# Fitting an antibody to a WWE domain

How does an antibody cover a surface where aromatic rings and methionines lie right beside charged groups? Burying the greasy parts is generally favorable, but any charge stripped of its water needs a new partner. That was the problem posed by our target, a WWE domain-containing protein from Mucorineae.

The target sequence: MAVEWVYASGSNWVRFDVESQHIIEELWLRDAATWFNSQSFRGPVYVDTSEMVVMYGSTAYTIARRSL

The starting antibody Fv: VH: QVQLVQSGAEVKKPGASVKVSCKASGYTSTNGSMHWVRQAPGQGLEWMGRIHLYDGETKYAPRLQDRVTMTRDTSTSTVYMELSSLRSEDTAVYYCARGAFGYSGFFAYWGQGTTVTVSS VL: DVVMTQSPLSLPVTLGQPASISCKSSQSLDYLGYDWNLNWFQQRPGQSPRRLIYEVSNRDSGVPDRFSGSGSGTDFTLKISRVEAEDVGVYYCMQRYESPYTFGQGTRLEIK

Here is the predicted structure of the unmutated complex.
């Protein structure tokens, strides 16, 4: 089943770029967290799939894994 | 100020179940997770699992997967950990610990602990 | 599971002297060039654990600067530059590289 990774921007869910989604899926399988450079944010983000959050700078965004 | 307040001590017989609560106060976000960590007498710390506060999704340590259930009640900001088929080796202090929304808050807040004693 | 091994397990120290605690992981905690998956906790007698250091080297709020963390890969160290009476307790490292999260066995620090 296909899945997508999204983050909450205001009242909208925004899809991550494809490479970010691959990294986030790998983290999710391990219940883990890491820093990586994300095209969606044009820079370094911290993603914690155990907490379902992405950090960009000092701002936190809820993330979600959705079935397509 | 974040506080995590747990339910009181429990004494149980082998084969029974125990349900420990952890009530959070001092923040309004439903983001992040609550984790449970236990400590047998004179022993180290063992991570048991976590529950996402937003959607209730759980992940459990494989050693406990068949016996542990975590739930939450968002209306009371309370999470629960239930451990079934208790054995004497489950005698421990059970802690809730808050995962934080953000990288700097993970396990920054711990409950006071709940002593569970399993004896015949 | 990632195994975390601490040494020493018992650490008697004279007041005012330095202390050092080693934590080794059974596999590298580095992921995609990032190795910030190691935390340190303090448990004073009769109390809940308290986070001291997150992401290898960052002190938590209210943690005195005599505490420092360092390391990478599989080898990590917690140092106390001058031990004080309030430092008595058990210290744990913990990995967040993958679930299940695992702790070291603990290092009991005592004043001798």
């Amino acid at each position: 089943m296909a899945v997508e990774w999204v983050y909450a921007s205001g009242s909208n869910w925004v899809r991550f770029d494809v490479e970010s989604q691959h990294i986030i899926e790998e983290l999710w399988l391990r219940d883990a967290a890491t820093w990586f450079n994300s095209q969606s944010f044009r820079g370094p983000v911290y993603v914690d799939t155990s907490e379902m959050v992405v950090m960009y700078g000092s701002t936190a965004y809820t993330i979600a894994r959705r079935s397509l | 100020q974040v506080q995590l307040v747990q339910s009181g001590a429990e004494v149980k017989k082998p084969g029974a179940s125990v349900k420990v609560s952890c009530k959070a106060s001092g923040y309004t976000s439903t983001n992040g997770s609550m984790h449970w960590v236990r400590q047998a007498p004179g022993q180290g710390l063992e991570w048991m699992g976590r529950i996402h506060l937003y959607d209730g999704e759980t992940k459990y340590a494989p050693r406990l997967q068949d016996r542990v259930t975590m739930t939450r009640d968002t209306s009371t900001s309370t999470v629960y950990m239930e451990l079934s088929s208790l054995r004497s080796e489950d005698t421990a202090v059970y802690y809730c610990a808050r995962g934080a929304f953000g990288y700097s808050g993970f396990f920054a807040y711990w409950g006071q602990g709940t002593t569970v004693t399993v004896s015949s | 599971d990632v195994v975390m091994t601490q040494s020493p397990l018992s650490l008697p120290v004279t007041l005012g002297q330095p202390a050092s605690i080693s934590c080794k992981s059974s596999q590298s905690l580095d992921y995609l060039g990032y190795d910030w998956n190691l935390n340190w906790f303090q448990q004073r007698p009769g109390q809940s654990p308290r986070r001291l250091i997150y992401e290898v080297s960052n002190r938590d709020s209210g943690v005195p600067d005599r505490f420092s963390g360092s390391g990478s890969g599989t080898d990590f160290t917690l140092k106390i530059s001058r031990v004080e009476a309030e430092d008595v307790g058990v210290y744990y490292c913990m990995q967040r590289y993958e679930s299940p999260y695992t702790f070291g066995q603990g290092t009991r620090l005592e004043i001798k």

Every structure and outcome here came from computation, and no affinity was measured. Numbering runs sequentially along each chain, not by an antibody scheme. Antibody residues are marked heavy or light, and unmarked residues belong to the target. A script chose the replacements, making each design from the best so far, the incumbent, against which it was then judged.

## Heavy CDR1, heavy CDR3 and light CDR1

The first design combined heavy S to F at position 33, A to N at 100 and G to V at 102 with light Y to Q at 31. Heavy S33 hydrogen-bonded to E51, heavy A100 grazed E51, and heavy G102 grazed V53 and M55. Light Y31 hydrogen-bonded to E26 and lay against L27, R30 and T34.

The design came out behind in the prediction. The phenylalanine met T49, S50 and M52 but lacked the E51 bonds, while the glutamine bonded to R30 and gave up E26 and L27. Either loss could have mattered.

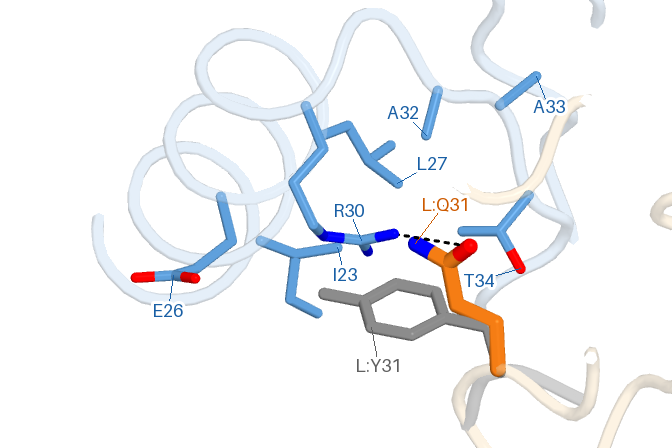
Light Y to Q at position 31 near E26, L27, R30 and T34, with the old side chain gray, the new one orange and target residues blue. Each close-up shows one of several predicted models, with close polar atoms joined by dashes; the discussion ignores those that don't recur across predictions.

Next came heavy A to S at position 100, at the edge of E51, and light W to N at 36, where the tryptophan rested on W35. The pair was predicted to be helpful and became the incumbent. The serine still only grazed E51, and the asparagine lightly touched A33, T34, W35 and Y46. These contacts do not explain the gain, though removing a bulky ring may have let neighboring loops settle.

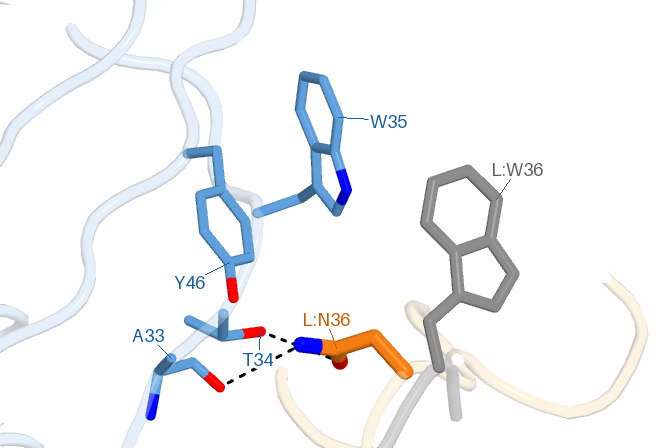
Light W to N at position 36, with A33, T34, W35 and Y46.

## Heavy CDR2

Heavy H to Y at position 52 replaced a ring that touched W28 and M52 and bonded to the S50 backbone. This design was predicted to bind better and was carried forward. Tyrosine spread across W28, T49, S50 and M52, hydrogen-bonding to W28 and the T49 backbone, while heavy E57 gained contact with W28. The longer ring plausibly filled this patch better in that setting.

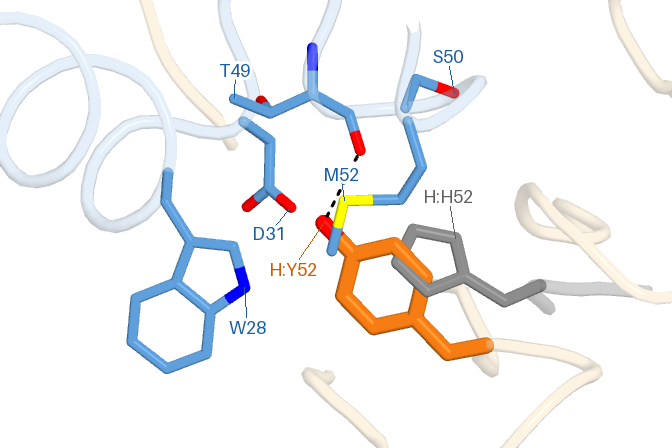
Heavy H to Y at position 52 among W28, T49, S50 and M52.

## Heavy CDR3 and the aromatic patch

Heavy Y103 lay against W35, Y46, M55 and G57, with a hydrogen bond to the G57 backbone. Changing it, Y to R at position 103, was expected to reduce affinity. Arginine kept W35 and Y46 but lost M55 and G57, suggesting that a flexible, charged chain only partly imitated the ring.

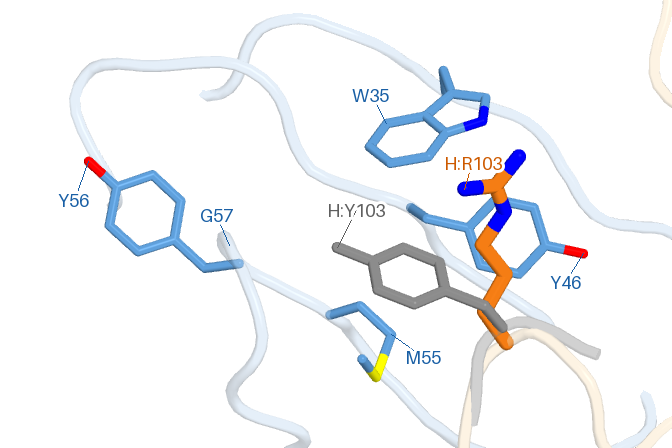
Heavy Y to R at position 103, with W35, Y46, M55 and G57.

Heavy Y to V at position 103 put those same tyrosine contacts in play, and the design was predicted to bind far worse. Valine held only W35, and the bonds from heavy S33 and heavy H35 to S50 disappeared. A short, branched side chain probably could not span the patch, however hydrophobic it was.

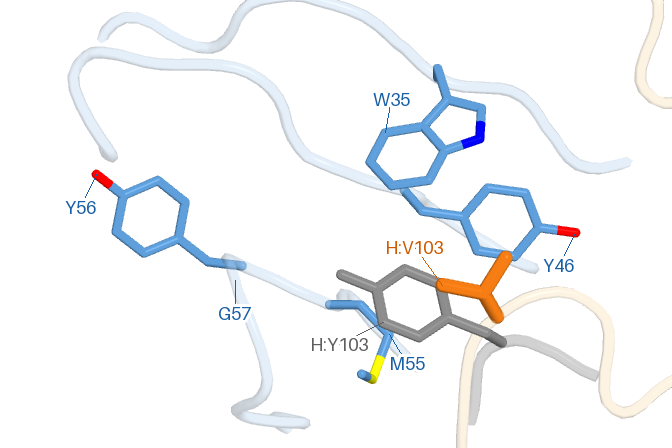
Heavy Y to V at position 103, facing W35, Y46, M55 and G57.

## Around the target's S50 and R30

Heavy S to N at position 33 exchanged a serine that bonded to both the backbone and side chain of S50. The replacement was predicted to be harmless but no help, and the incumbent stayed. Asparagine bonded to the T49 and S50 backbones while heavy Y52 lost its T49 bond, apparently an even trade.

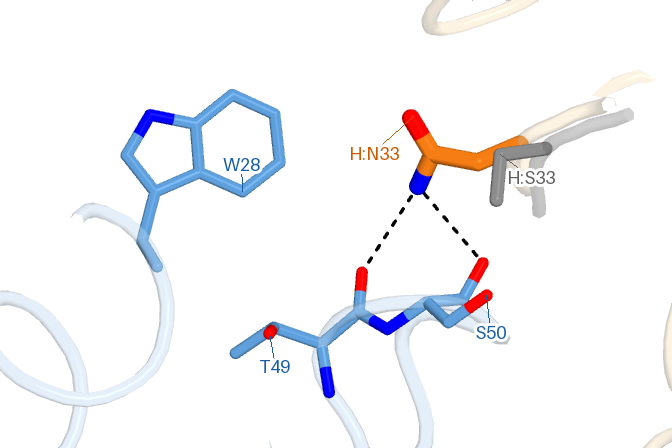
Heavy S to N at position 33 beside W28, T49 and S50.

Another design paired heavy E to R at position 57 with light Y to R at 97. The glutamate had leaned on W28, and the tyrosine had rested against R30, bonding to it through its own backbone. This came out far behind in the prediction. Heavy R57 scarcely reached W28 or M52, light R97 put positive charge beside R30, and heavy-chain bonds to S50 were lost. Repulsion is a likely contributor, although neither replacement was tested alone.

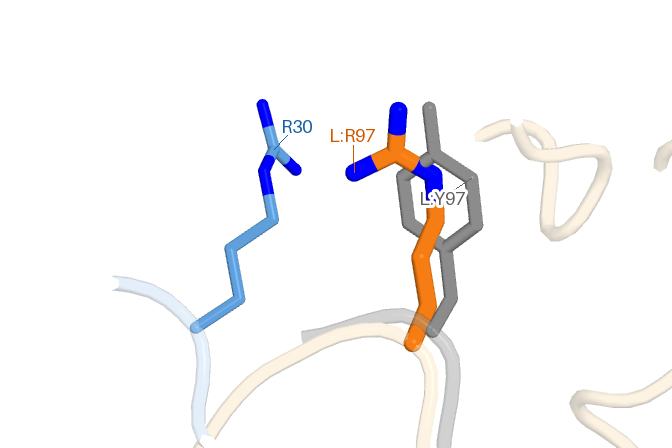
Light Y to R at position 97, next to R30.

Heavy K to R at position 59 then arrived with light E to D at 55, R to G at 96 and Y to F at 97. Heavy K59 had bonded to the L29 backbone and formed a salt bridge with D31. Light E55 had bonded to Y46, light R96 had paired with D48, and light Y97 had held R30.

The combination was expected to reduce affinity sharply. Heavy R59 bonded to the W28 and L29 backbones, but the salt bridges vanished and the new light residues made only glancing contact. Losing so much polar pairing probably outweighed anything gained.

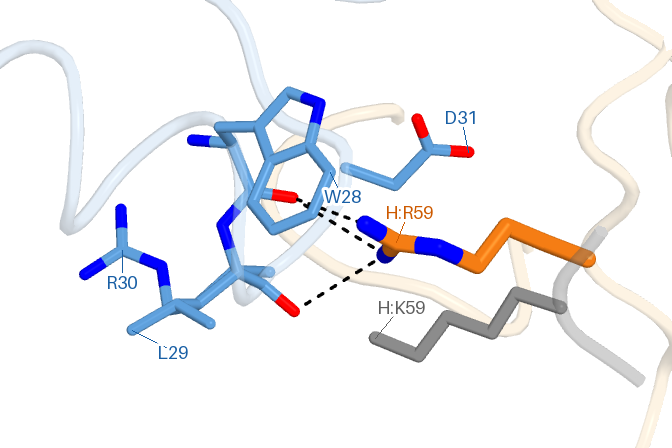
Heavy K to R at position 59, with W28, L29, R30 and D31.

The following design made heavy G to H at position 99, S to I at 100 and G to W at 102, plus light R to K at 96. The heavy G99 backbone had bonded to E51, heavy S100 had brushed E51, and heavy G102 had skimmed Y46, V53 and M55. Light R96 had paired with D48.

It was predicted to bind much worse. Lysine preserved the salt bridge and bonded to S50, but the enlarged heavy residues found little to touch, and heavy S33 and heavy H35 switched from S50 to E51. Extra bulk may have distorted heavy CDR3.

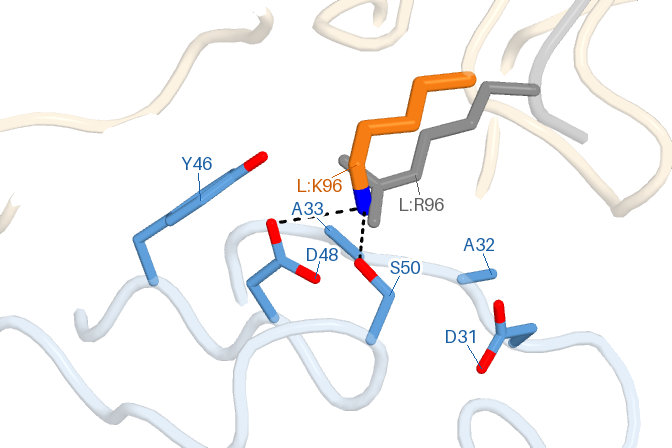
Light R to K at position 96 near D31, D48 and S50.

## Light CDR1 and the heavy-chain loops

Light Y to F at position 31 removed the hydroxyl from the residue that bonded to E26 and covered L27, R30 and T34. The prediction was essentially level, so tyrosine stayed. Phenylalanine lay against all the same residues without the hydrogen bond, suggesting that the ring did most of the work.

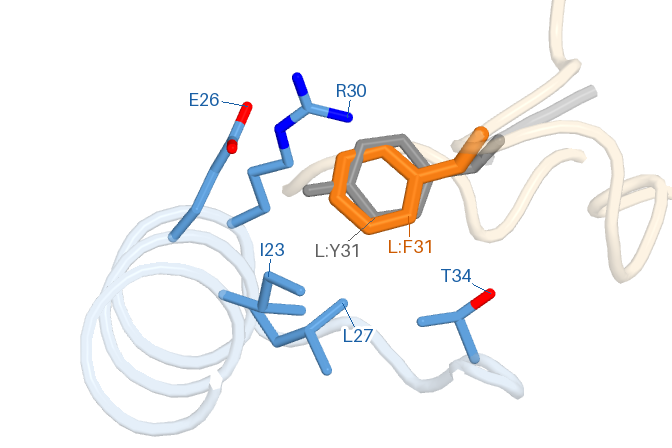
Light Y to F at position 31 against E26, L27, R30 and T34.

Heavy S to R at position 100, bordering E51, was combined with heavy Y to N at 103, the ring spanning W35, Y46, M55 and G57. Together they were predicted to be harmful. Arginine found no lasting partner, asparagine kept all but G57, and heavy G99 lost its E51 bond. A small amide may have covered the patch less well, though the arginine could share the blame.

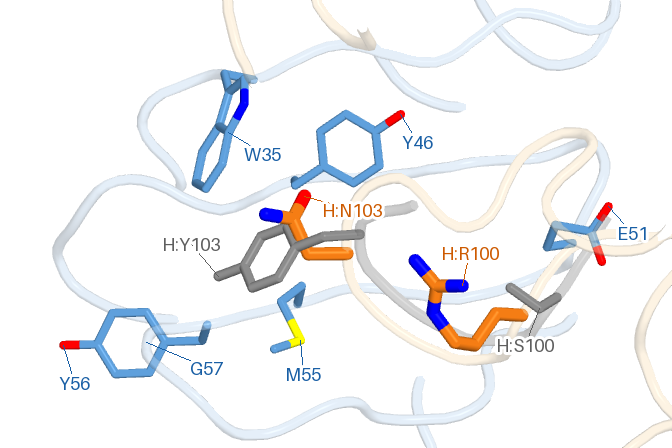
Heavy Y to N at position 103 and S to R at 100, with W35, Y46, E51 and M55.

Heavy S to E at position 100, again on the fringe of E51, came with light N to T at 36, which by now rested on T34. Predicted binding hardly moved, and neither was kept. Glutamate only brushed E51, and threonine skimmed A33, T34 and W35, so neither side chain seemed to bear much load.

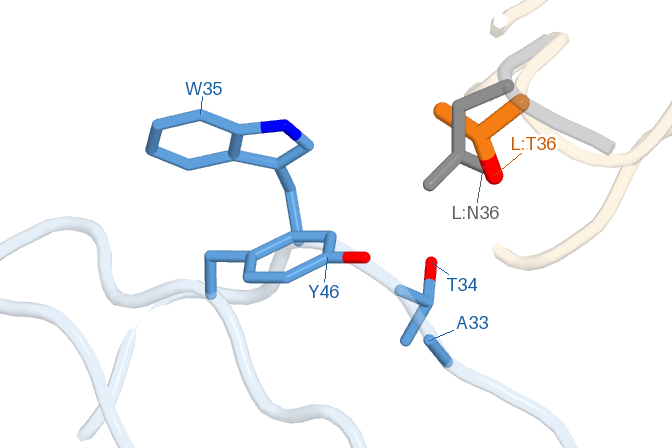
Light N to T at position 36 beside A33, T34 and W35.

Next were heavy S to A at position 33, E to D at 57 and F to L at 106, with light Y to F at 31. Heavy S33 had bonded to S50, heavy E57 had touched W28, and heavy F106 had lacked a consistent partner. Light Y31 had bonded to E26 while covering L27, R30 and T34.

This set was expected to enhance affinity and became the incumbent. Alanine retained the backbone bond to S50, aspartate and leucine grazed W28 and S50 respectively, and light F31 kept the ring contacts. Light R96 gained a bond to the D31 backbone and contact with A32 and A33. The interface may have reseated, but no single replacement can take the credit.

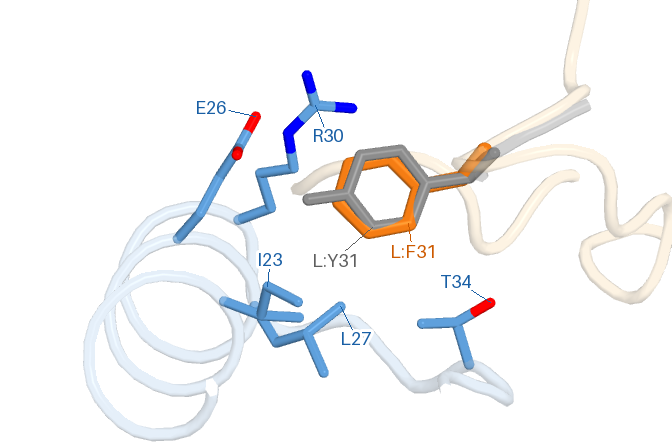
Light Y to F at position 31, with I23, E26, L27, R30 and T34.

## The heavy-chain rim and light CDR3

Heavy S to G at position 104 altered a residue with no stable target contact. It was predicted to make little difference and was not adopted. Glycine found no partner either, consistent with a side chain that contributed little.

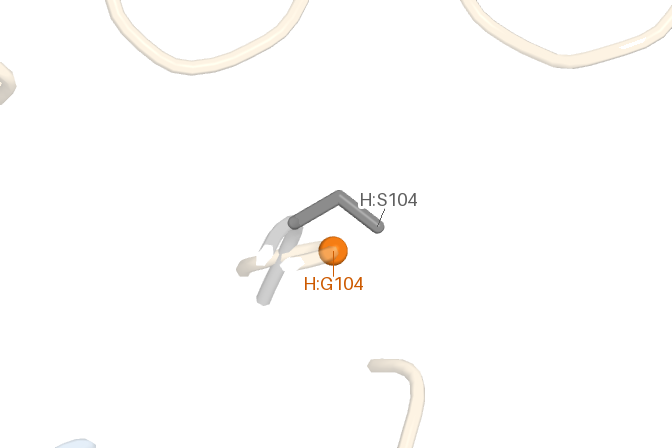
Heavy S to G at position 104, with no target residue near enough to draw.

Heavy S to F at position 29 likewise changed a residue that stood clear of the target. The design tied in the prediction, and serine remained. The ring stayed out of contact too, while gains and losses elsewhere may have cancelled.

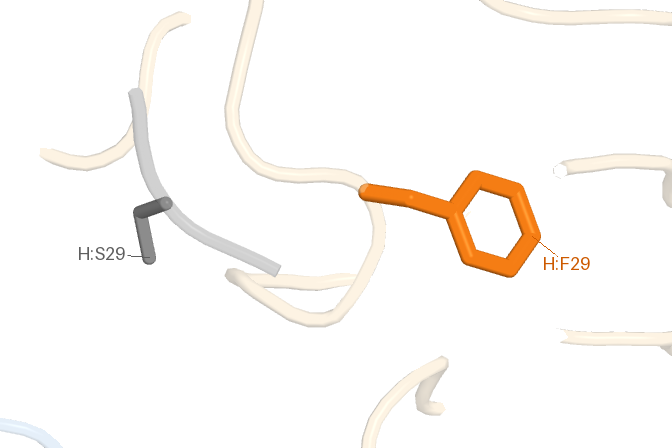
Heavy S to F at position 29, with the old binder laid onto the new pose and no target residue near enough to draw.

Heavy N to T at position 31 accompanied light S to T at 99. The asparagine had grazed M52 and T62, while the serine had bonded to D31 and, backbone to backbone, to R30. The pair came out behind in the prediction. Heavy T31 gained a bond to the E51 backbone and rested on T62, whereas light T99 kept the R30 bond but lost the one to D31. That loss is a possible cause, though it was not isolated.

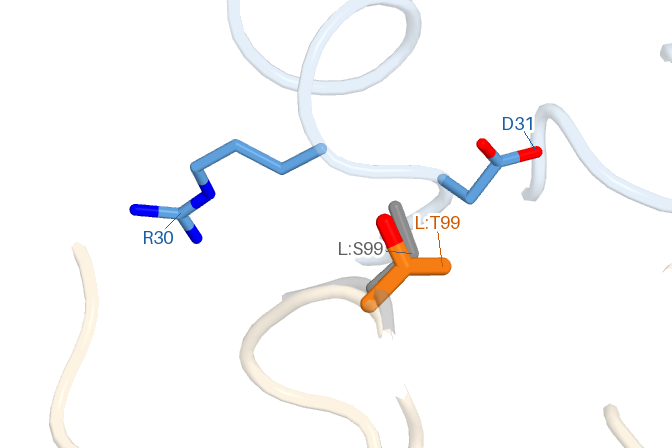
Light S to T at position 99 beside R30 and D31.

## Around the target's T49 to M52

Heavy G to L at position 32 was paired with heavy L to F at 106. Both old residues had brushed S50, and the glycine also E51. The design was predicted to bind far worse. The new leucine pressed on E51 and the phenylalanine still only grazed S50, while heavy R98 lost its E51 salt bridge and light E55 lost Y46. Since earlier incumbents carried heavy F106, crowding by heavy L32 is the likelier, though unproven, explanation.

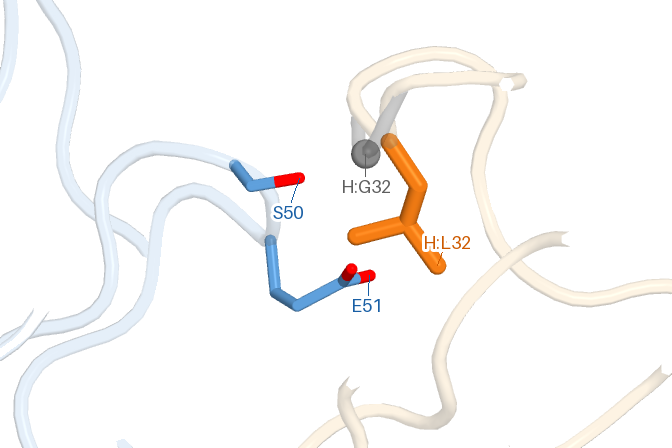
Heavy G to L at position 32, with S50 and E51.

Heavy Y to H at position 52 exchanged the ring that covered W28, T49, S50 and M52 and bonded to the T49 backbone. Predicted binding was about the same, and tyrosine stayed. Histidine kept only S50 and M52, but heavy D57 picked up W28. Such compensation may explain why tyrosine's earlier advantage did not reappear in this background.

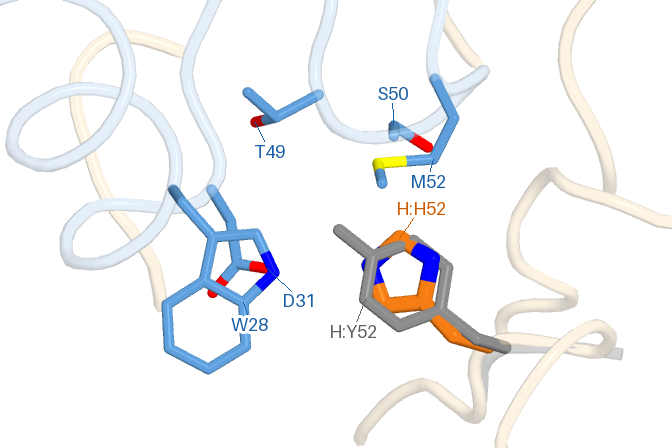
Heavy Y to H at position 52 among W28, T49, S50 and M52.

## The whole interface

The best design carried heavy S to A at position 33, H to Y at 52, E to D at 57, A to S at 100 and F to L at 106, with light Y to F at 31 and W to N at 36. It came out far ahead of the start in the prediction, and its interface was modelled with confidence.

Its sequence: VH: QVQLVQSGAEVKKPGASVKVSCKASGYTSTNGAMHWVRQAPGQGLEWMGRIYLYDGDTKYAPRLQDRVTMTRDTSTSTVYMELSSLRSEDTAVYYCARGSFGYSGLFAYWGQGTTVTVSS VL: DVVMTQSPLSLPVTLGQPASISCKSSQSLDFLGYDNNLNWFQQRPGQSPRRLIYEVSNRDSGVPDRFSGSGSGTDFTLKISRVEAEDVGVYYCMQRYESPYTFGQGTRLEIK

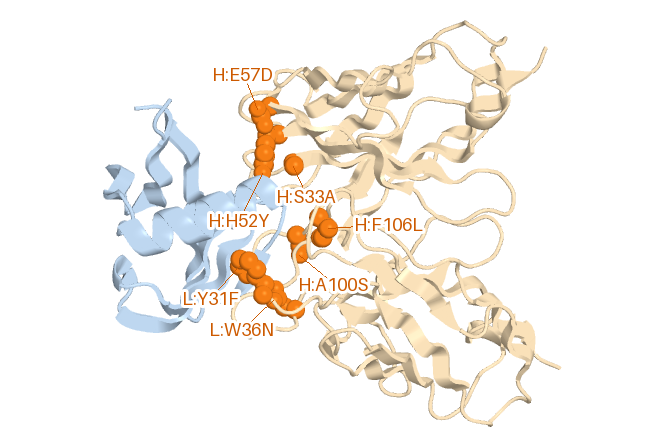
The final complex, with the target pale blue, the binder pale orange and side chains that differ from the start as orange spheres.

So what did this target want? The predictions favored rings on its broad patches, most clearly tyrosine at heavy 103 across W35, Y46 and M55. Either tyrosine or phenylalanine served at light 31 against the helix, while tyrosine's edge over histidine at heavy 52 depended on its surroundings. Heavy F101 on V53 and A60 and light Y34 on W35 added aromatic contact but were never varied.

Around those rings, the favored design matched charges: heavy R50 and heavy K59 with D31, heavy R98 with E51, and light R96 with D48. It also kept hydrogen bonds from light E55 to Y46, light Y97 to R30 and light S99 to D31. Compact side chains suited heavy 33, whose backbone held S50, and light 36.

The predictions argued against giving up the ring at heavy 103. More tentatively, because those replacements came in groups, they disfavored positive charge at light 97 beside R30, broken salt bridges, and bulk in place of the glycines at heavy 32, 99 and 102.